# Lecture Notes on a Minibinder for tRNA (guanine-N(7)-)-methyltransferase

The target is tRNA (guanine-N(7)-)-methyltransferase from the Terrabacteria group; the sequence shown may be one domain of it.

Target sequence: MRLKNIKGAKEKISKSPYIILNPEDYKGKYKTIFNNNNPIHLEIGMGKGDFIIGMAEKYPHINFIGIEKFDSVILRATQKLENIDLPNLKLIRFDATEIENIFNQEIDTIYLNFSDPWPKNRHEDRRLTSNKFLKRYDNIFKNQKHIIQKTDNRKLFEFSLKSFTDYNYKIKNISLNLHEDDIDNVETEYEKRFVSLGFPIYMVEVEK

Starting binder sequence: LTFRQAHQIAARNQMEDLKREGILSQADYDELHRIMFPGDDSKDESDPANREMNRRFREFRRLVKRIYERHA

Folding the sequences together gives this model.
């Protein structure tokens, strides 16, 4: 995704109470930020925050962390939160290739929503469901490894099913048209628009 | 891995969960199995086969939900 830099975005996000500025300092200790022992769920590539904010509102007994690489994108999430008090939500601007530097065996569930498909074979390792990323996730999961993927891209979904099963994940649930199935789901604005045009959304839940 | 195979794997794993929890009767097992494993007739990855598997898995999920509700 090509992004315009927003002038002063880094400084603006640093003022939000939702932003963790020094995530490396909390490695293995994120429960101290939330001051409870509730499960921690992580969204990688949270975008503008529609999903993770909705989840935090719906499930006050679960702690949520959203990761987004780009300052300008996460800034929009912090702006949505200016009038909302969600003590169970924190955000991190961070490159997901380095998540082992900020988490150690403390994540209960990972959400991968509409991640970049990287359609060229030479970019396979950039896919969040690649073997390389699955290895990184092993080191940040607390106990059972649990991933939920939602995507509009069929080729990425097919790749992901193979990648998960090759890595010995068990498929626990699947949908080829999420919005026609009776499955609990928190929608993004992108997702609502995509579905209104009649396109299916794929979902898979895996654990190891 | 085909979409049909993925649905059938998910079904087996959910049935194993019901067994582990002690709430899967033989009658419920037979019905769940009939829904998702209709015999040897369709390994085909055509779009009609995918739509039928989606429909069967919706039926499967509804029955699993009723089993949990019955034992709540």
């Amino acid at each position: 995704m090509r992004l315009k830099n927003i002038k002063g975005a880094k400084e603006k996000i640093s003022k939000s109470p939702y932003i963790i500025l020094n995530p490396e300092d909390y490695k293995g200790k994120y429960k101290t930020i939330f001051n409870n022992n509730n499960p921690i769920h992580l969204e990688i590539g949270m975008g503008k925050g529609d999903f993770i904010i909705g989840m935090a509102e719906k499930y006050p007994h679960i702690n949520f962390i959203g990761i987004e690489k780009f300052d300008s994108v996460i800034l929009r999430a912090t702006q949505k939160l200016e009038n909302i008090d969600l003590p169970n939500l924190k955000l991190i601007r961070f490159d997901a290739t380095e998540i082992e530097n900020i988490f150690n065996q403390e994540i209960d569930t990972i959400y991968l929503n509409f991640s970049d498909p990287w359609p060229k074979n030479r970019h396979e390792d950039r896919r969040l469901t690649s073997n390389k990323f699955l290895k990184r996730y092993d080191n940040i999961f607390k106990n059972q490894k649990h991933i939920i993927q939602k995507t509009d891209n069929r080729k990425l979904f097919e790749f992901s099913l193979k990648s998960f099963t090759d890595y010995n994940y068990k498929i626990k649930n699947i949908s080829l048209n999420l919005h026609e199935d009776d499955i609990d789901n928190v929608e993004t604005e992108y997702e609502k628009r995509f579905v209104s045009l009649g396109f299916p959304i794929y979902m898979v839940e895996v654990e190891k | 891995l085909t979409f049909r195979q993925a649905h059938q794997i998910a079904a087996r794993n959910q049935m194993e969960d019901l067994k582990r929890e002690g709430i899967l009767s033989q009658a419920d097992y037979d019905e769940l199995h009939r829904i998702m494993f209709p015999g040897d007739d369709s390994k085909d990855e055509s779009d009609p086969a995918n739509r039928e598997m989606n429909r069967r898995f919706r039926e499967f999920r509804r029955l699993v939900k009723r089993i949990y509700e019955r034992h709540a």

The structures and the binding effects in these notes are all computed by models; none of them is an experimental finding.

1. The first variant carries two substitutions on the binder's helix 1, A6L + A10I. In the starting design, A6 lies only loosely against the target's L161, I171 and I174, while A10 rests on I171, in a target strand. With A6L + A10I in place, binding is predicted to fall sharply. The model no longer places the complex dependably, so the new contacts cannot be read. Both side chains grow, and a likely reason is that the helix sits too close to the strand to make room for them. The pair does not show which substitution matters more. The starting design remains the running best.

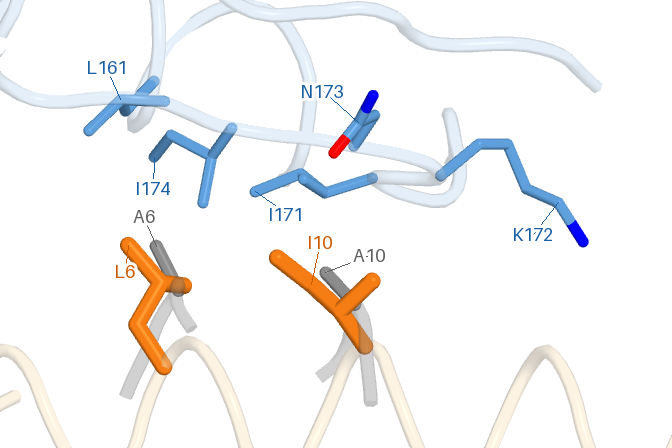
Close-up of A6L + A10I, with the old side chains in gray, the new ones in orange and the target's L161, I171, K172, N173 and I174 in blue. Only one of the repeated predictions is pictured each time, with dashes for its possible hydrogen bonds; the text counts only contacts that most of the models share.

2. The next variant is F3Y, near the start of helix 1. F3 sits among the target's R154, F157, E158 and L161, all on a helix, and also touches L176 in a loop. The F3Y variant binds the target far worse, probably. Its pose is not reliable enough to say where Y3 goes. Tyrosine keeps the aromatic ring but adds a polar hydroxyl, which may suit this largely nonpolar contact poorly. F3 stays.

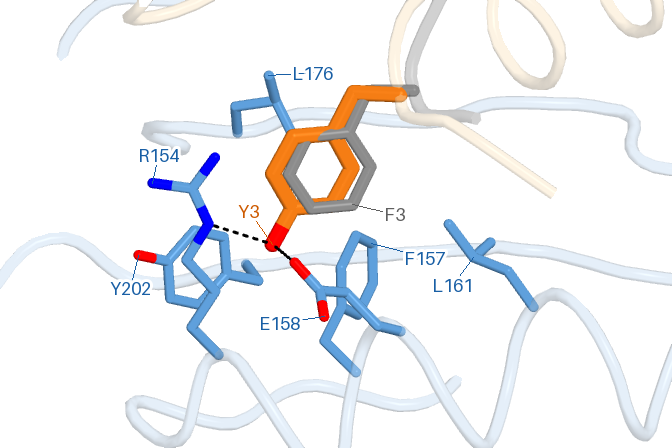
Close-up of F3Y, with the target's R154, F157, E158, L161, L176 and Y202 drawn.

3. This variant joins two substitutions on helix 1, H7F + A10L. H7 touches the target's I174 and L176, and A10 again rests on I171. Once H7F + A10L is introduced, the predicted interaction between this binder and the target weakens greatly. The modelled complex is too uncertain for its contacts to be described. Both new side chains are larger than the old ones, so crowding is a plausible cause, but the result cannot be assigned to either substitution from this variant. The running best is still the starting design.

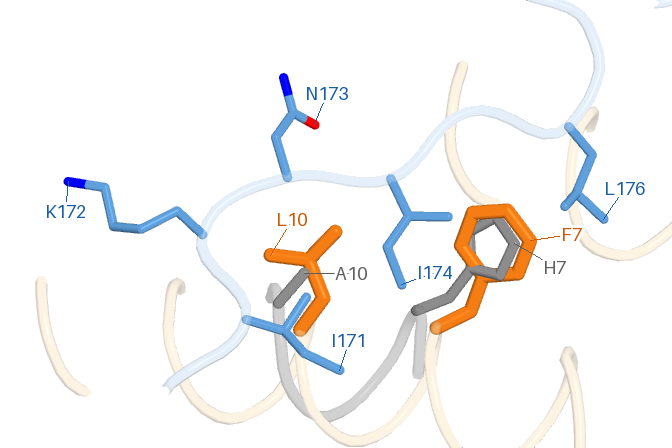
Close-up of H7F + A10L, with the target's I171, K172, N173, I174 and L176 drawn.

4. Attention moves to helix 2 with M36A. M36 makes no lasting contact with the target. With M36A in place, binding is predicted to rise. A36 does not touch the target either. Elsewhere, A10 now also meets N173, while D47 loses its salt bridge with R154 and N54 no longer rests on L176. These mixed changes do not explain the gain. M36A is carried forward, and the variant becomes the running best.

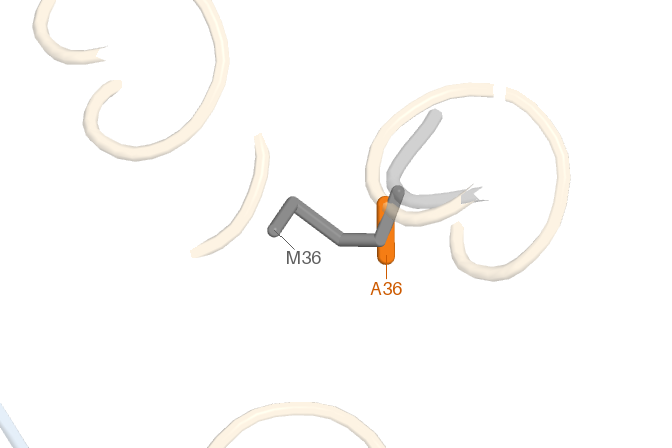
Close-up of M36A, where no target residue is close enough to be drawn.

5. H7F is now tried alone, on the design that carries M36A. H7 still touches the target's I174 and L176. The H7F variant binds the target worse, probably. F7 reaches the same two residues as H7 did, so the contacts give no reason for the loss. H7 is kept, and the running best does not change.

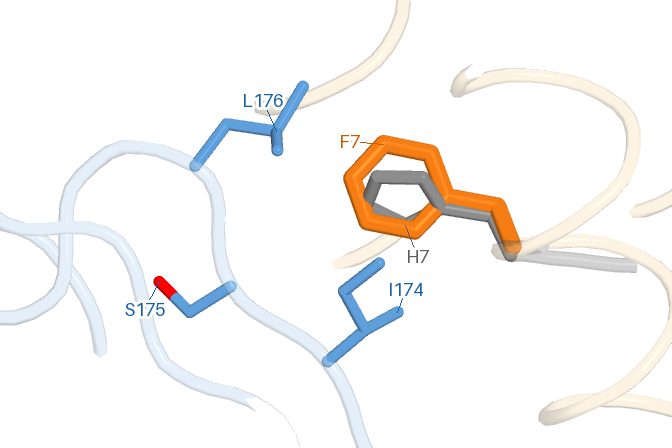
Close-up of H7F, with the target's I174, S175 and L176 drawn.

6. The next variant, R61L, changes a central residue of helix 3. The side chain of R61 hydrogen-bonds to the backbone of the target's I174, forms a salt bridge with D181 and also lies against D181 and I183. Once R61L is introduced, the predicted interaction between this binder and the target weakens greatly. The model offers no trustworthy pose for L61. Leucine has no charge to pair with D181 and cannot form hydrogen bonds through its side chain, which probably accounts for much of the loss. R61 stays.

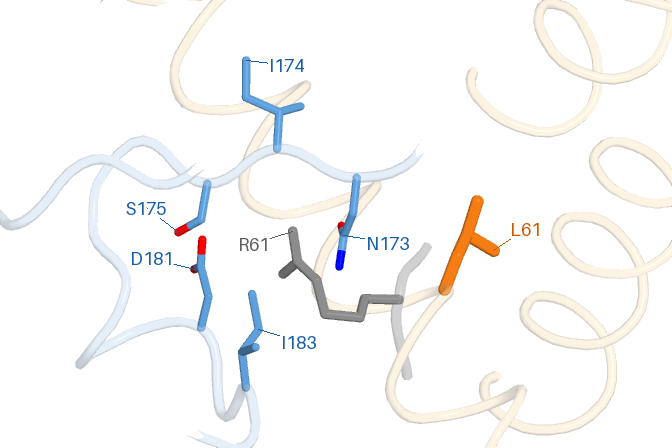
Close-up of R61L, laid onto the earlier design's pose, with the target's N173, I174, S175, D181 and I183 drawn.

7. The notes return to helix 1 with A6V, a smaller enlargement than A6L. A6 has only slight contact with the target's L161, I171 and I174. With A6V in place, binding is predicted to fall. V6 presses more fully against those same three residues. P48 gains contact with R154 and L176, but L1 loses L161 and F3 loses R154. One reading is that the extra bulk at position 6 shifts the neighboring contacts. A6 is retained in the running best.

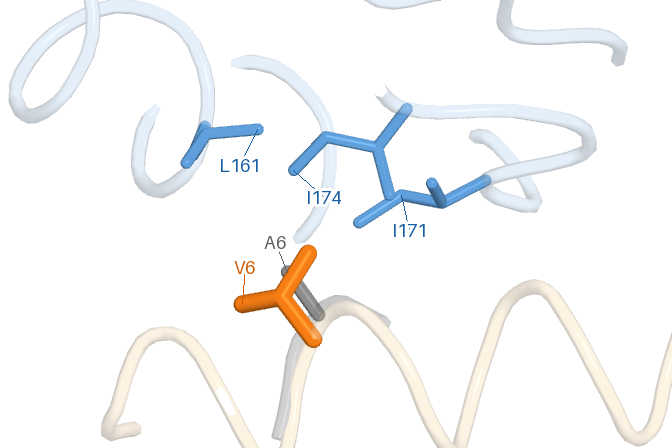
Close-up of A6V, with the target's L161, I171 and I174 drawn.

8. The same position is tested with a longer, polar side chain, A6Q. A6 is a small residue lightly placed near L161, I171 and I174. The A6Q variant binds the target far worse, probably. No dependable pose emerges, so the fate of Q6 is unknown. Glutamine is both larger than alanine and polar, and either property could be unwelcome beside these nonpolar target residues. The running best keeps A6.

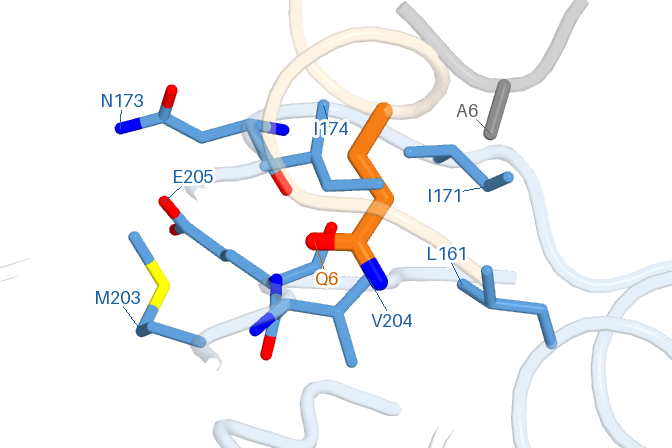
Close-up of A6Q, laid onto the earlier design's pose, with the target's L161, I171, N173, I174, M203, V204 and E205 drawn.

9. Here H7F returns with a partner near the end of helix 3, giving H7F + Y68R. H7 touches the target's I174 and L176; Y68 has no lasting target contact. Once H7F + Y68R is introduced, the predicted interaction between this binder and the target strengthens. F7 keeps the contacts of H7, and R68 remains away from the target. Elsewhere, D47 regains its salt bridge with R154, and N54 both rests on L176 and hydrogen-bonds to its backbone. These regained contacts fit the gain, though how the substitutions bring them about is unclear. H7F alone was predicted to be worse, but Y68R has not been tested alone, so the credit stays with the pair. Both substitutions are carried forward in the new running best.

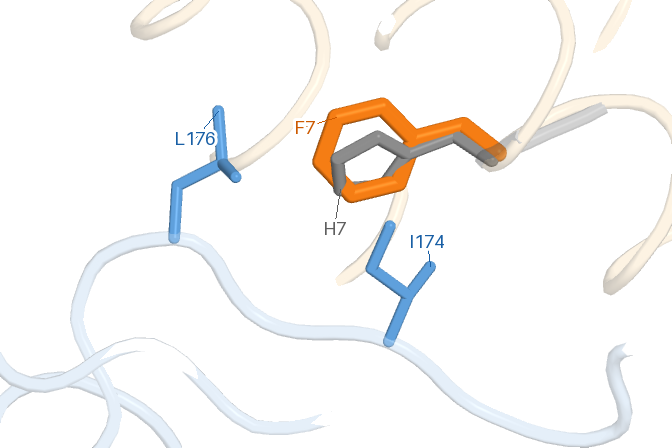
Close-up of H7F from the H7F + Y68R variant, with the target's I174 and L176 drawn.

10. R61 is replaced again, this time by a polar but uncharged residue, in R61Q. R61 hydrogen-bonds to the backbone of I174, pairs with the charge of D181 and touches I183. With R61Q in place, binding is predicted to fall sharply. Q61 hydrogen-bonds to N173 and still touches I183, but the contacts with D181 and the I174 backbone are gone. N13 also loses contact with K172, and D47 loses its salt bridge with R154. Like leucine, glutamine cannot replace the positive charge facing D181, which is a likely reason for the loss. R61 remains.

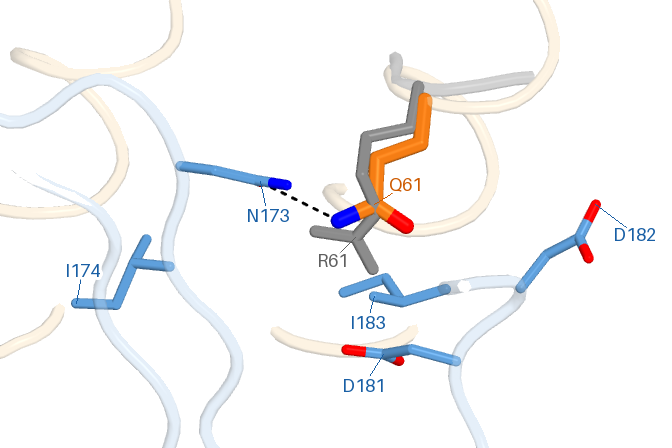
Close-up of R61Q, with the target's N173, I174, D181, D182 and I183 drawn.

11. The next variant is H71N, near the end of helix 3. H71 has no lasting contact with the target. The H71N variant binds the target worse, probably. N71 makes no target contact either, but the distant salt bridge between D47 and R154 disappears. That loss fits the weaker prediction, although the contacts do not show how position 71 would cause it. H71 is kept.

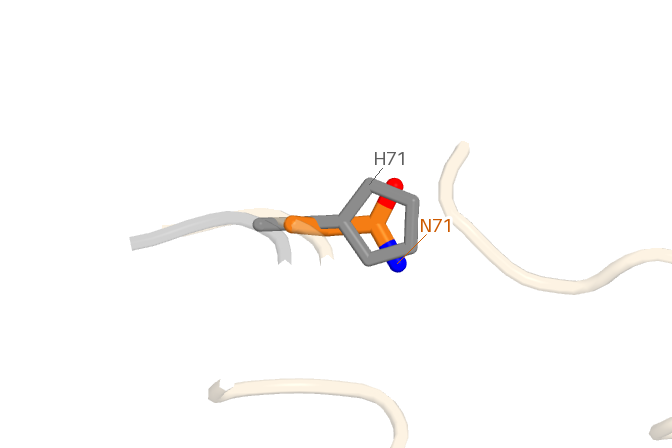
Close-up of H71N, where no target residue is close enough to be drawn.

12. N13Q lengthens a polar side chain on helix 1. The side chain of N13 hydrogen-bonds to the backbone of the target's I171 and lies against K172. Once N13Q is introduced, the predicted interaction between this binder and the target weakens greatly. Q13 keeps the hydrogen bond but trades K172 for K170. Elsewhere, L1 meets K162, F3 meets Y202 and A6 meets L161. The longer side chain probably fits less well here and disturbs the surrounding arrangement. N13 stays in the running best.

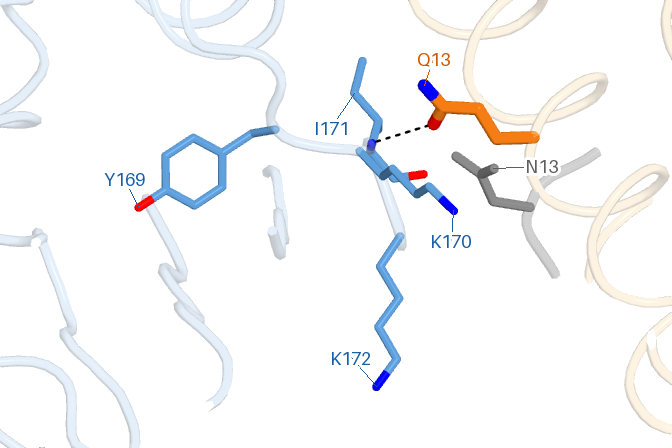
Close-up of N13Q, with the target's Y169, K170, I171 and K172 drawn.

13. P48A changes a residue near the start of helix 3. In the running best, P48 has no lasting target contact. With P48A in place, binding is predicted to rise. A48 also stays clear of the target, while I9 on helix 1 now touches I171. Alanine suits a helix better than proline generally does, so a steadier helix is possible, but the contacts do not prove it. P48A is carried forward, and this variant is the new running best.

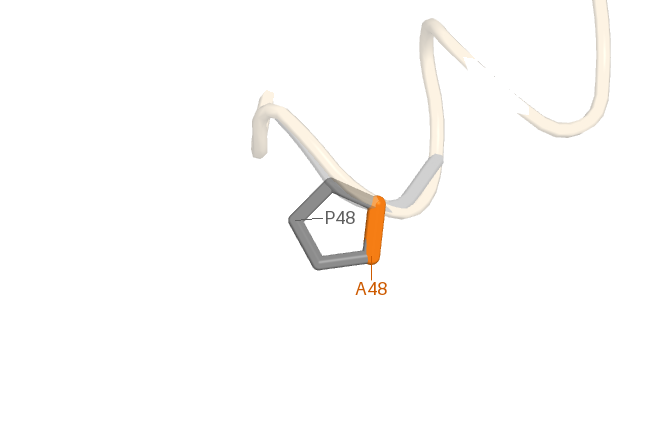
Close-up of P48A, where no target residue is close enough to be drawn.

14. The last residue of the binder is changed in A72Q. A72 lies in a terminal loop with no lasting target contact. The A72Q variant binds the target about equally well, probably. Q72 finds no target contact either, which fits the small effect. A72 is kept in the running best.

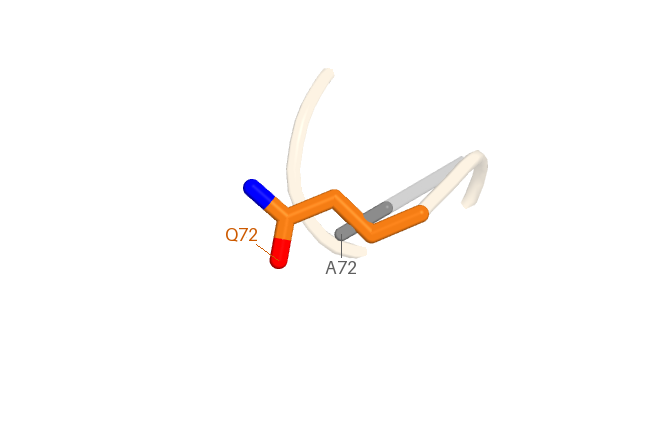
Close-up of A72Q, where no target residue is close enough to be drawn.

15. Two earlier substitutions are reversed together in F7H + A36M, while R68 and A48 remain. F7 touches the target's I174 and L176; A36 is away from the target. Once F7H + A36M is introduced, the predicted interaction between this binder and the target persists nearly unaltered. H7 touches the same residues as F7, and M36 still has no target contact. F57 gains contact with N173. The preserved contacts at position 7 fit the level result, but opposing effects from the two changes could also cancel. The running best keeps F7 and A36.

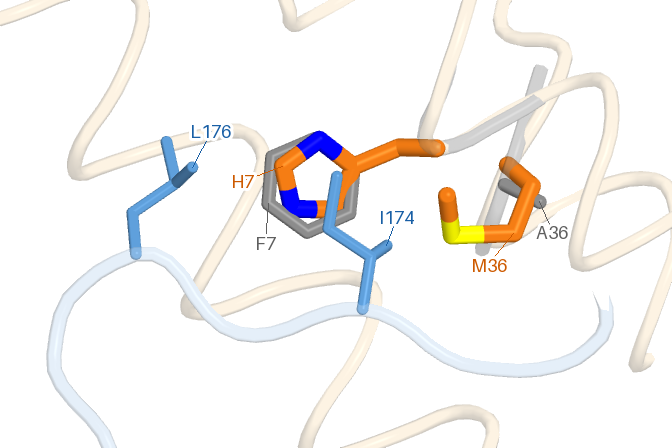
Close-up of F7H + A36M, with the target's I174 and L176 drawn.

16. A10L now appears without a partner. A10 rests on the target's I171. With A10L in place, binding is predicted to fall sharply. L10 touches K172, N173 and I174 as well as I171, while I9 loses its own contact with I171. Wider contact does not help here; the larger side chain probably crowds the helix against the strand. A10 is retained.

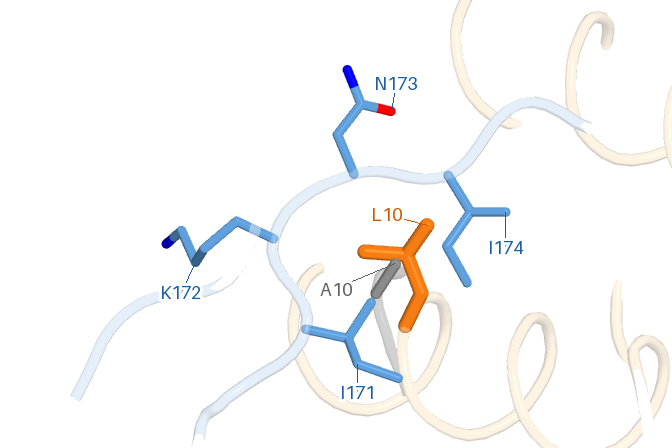
Close-up of A10L, with the target's I171, K172, N173 and I174 drawn.

17. R58Y swaps a charged residue on helix 3 for an aromatic one. In the running best, R58 forms salt bridges with the target's E180 and D181, hydrogen-bonds to the backbone of E180 and lies against that residue. The R58Y variant binds the target worse, probably. Y58 touches D181 and D182 but loses both salt bridges. N54 also loses a hydrogen bond to D181, and R62 loses its salt bridge with D182. Tyrosine lacks the positive charge that suits this acidic loop, a likely reason for the decline. R58 stays.

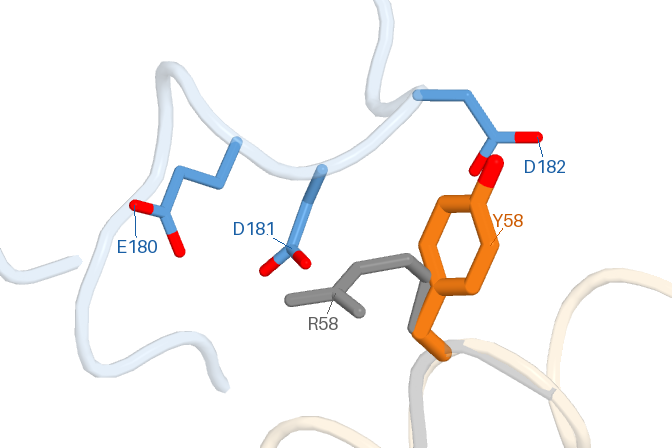
Close-up of R58Y, with the target's E180, D181 and D182 drawn.

18. L1M exchanges one nonpolar residue for another at the start of the binder. L1 touches the target's L161 and T165. Once L1M is introduced, the predicted interaction between this binder and the target persists nearly unaltered. M1 keeps T165 but lets go of L161. Both side chains are nonpolar and of similar size, which may explain the small effect. L1 remains.

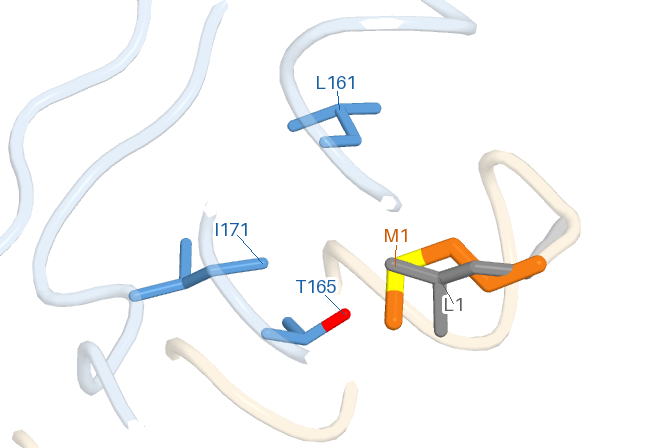
Close-up of L1M, with the target's L161, T165 and I171 drawn.

The overall best design is the variant reached with P48A. It combines M36A, H7F, Y68R and P48A, and its predicted binding is far better than that of the starting design.

Final binder sequence: LTFRQAFQIAARNQMEDLKREGILSQADYDELHRIAFPGDDSKDESDAANREMNRRFREFRRLVKRIRERHA

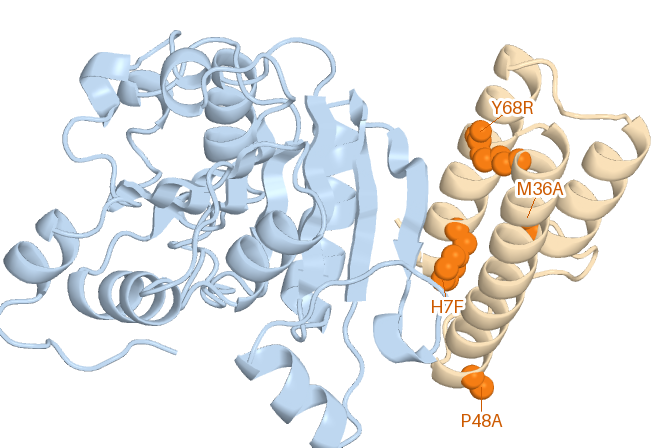
The whole final complex, with the target in pale blue, the binder in pale orange and the side chains that differ from the start as orange spheres.

## What this target wants from a binder

The predictions favor a helix lying close to the target's strand around I171 to I174. Positions 6 and 10 should stay small: every larger residue tried there, alone or in a pair, is predicted to weaken binding. Position 13 favors asparagine over the longer glutamine.

At the nonpolar edge, position 3 favors phenylalanine over tyrosine. Position 1 accepts leucine or methionine. Position 7 can touch I174 and L176 as either histidine or phenylalanine, but its preference remains uncertain because its results depend on the accompanying residues.

The acidic loop from E180 to D182 favors positive charge. R61 is the clearest case, since both leucine and glutamine are predicted to be much worse, and R58 is favored over tyrosine. On the other side, D47 can pair with the target's R154, and that salt bridge is worth preserving.

Residues away from the target also matter. The predictions favor alanine at position 48 and histidine at 71, and alanine at 36 in the one variant that isolates it. The benefit seen with R68 remains tied to F7. Above all, avoid filling the close helix contact with bulk or removing the arginines that face the acidic loop; a side chain that touches more of the target is not necessarily a better one.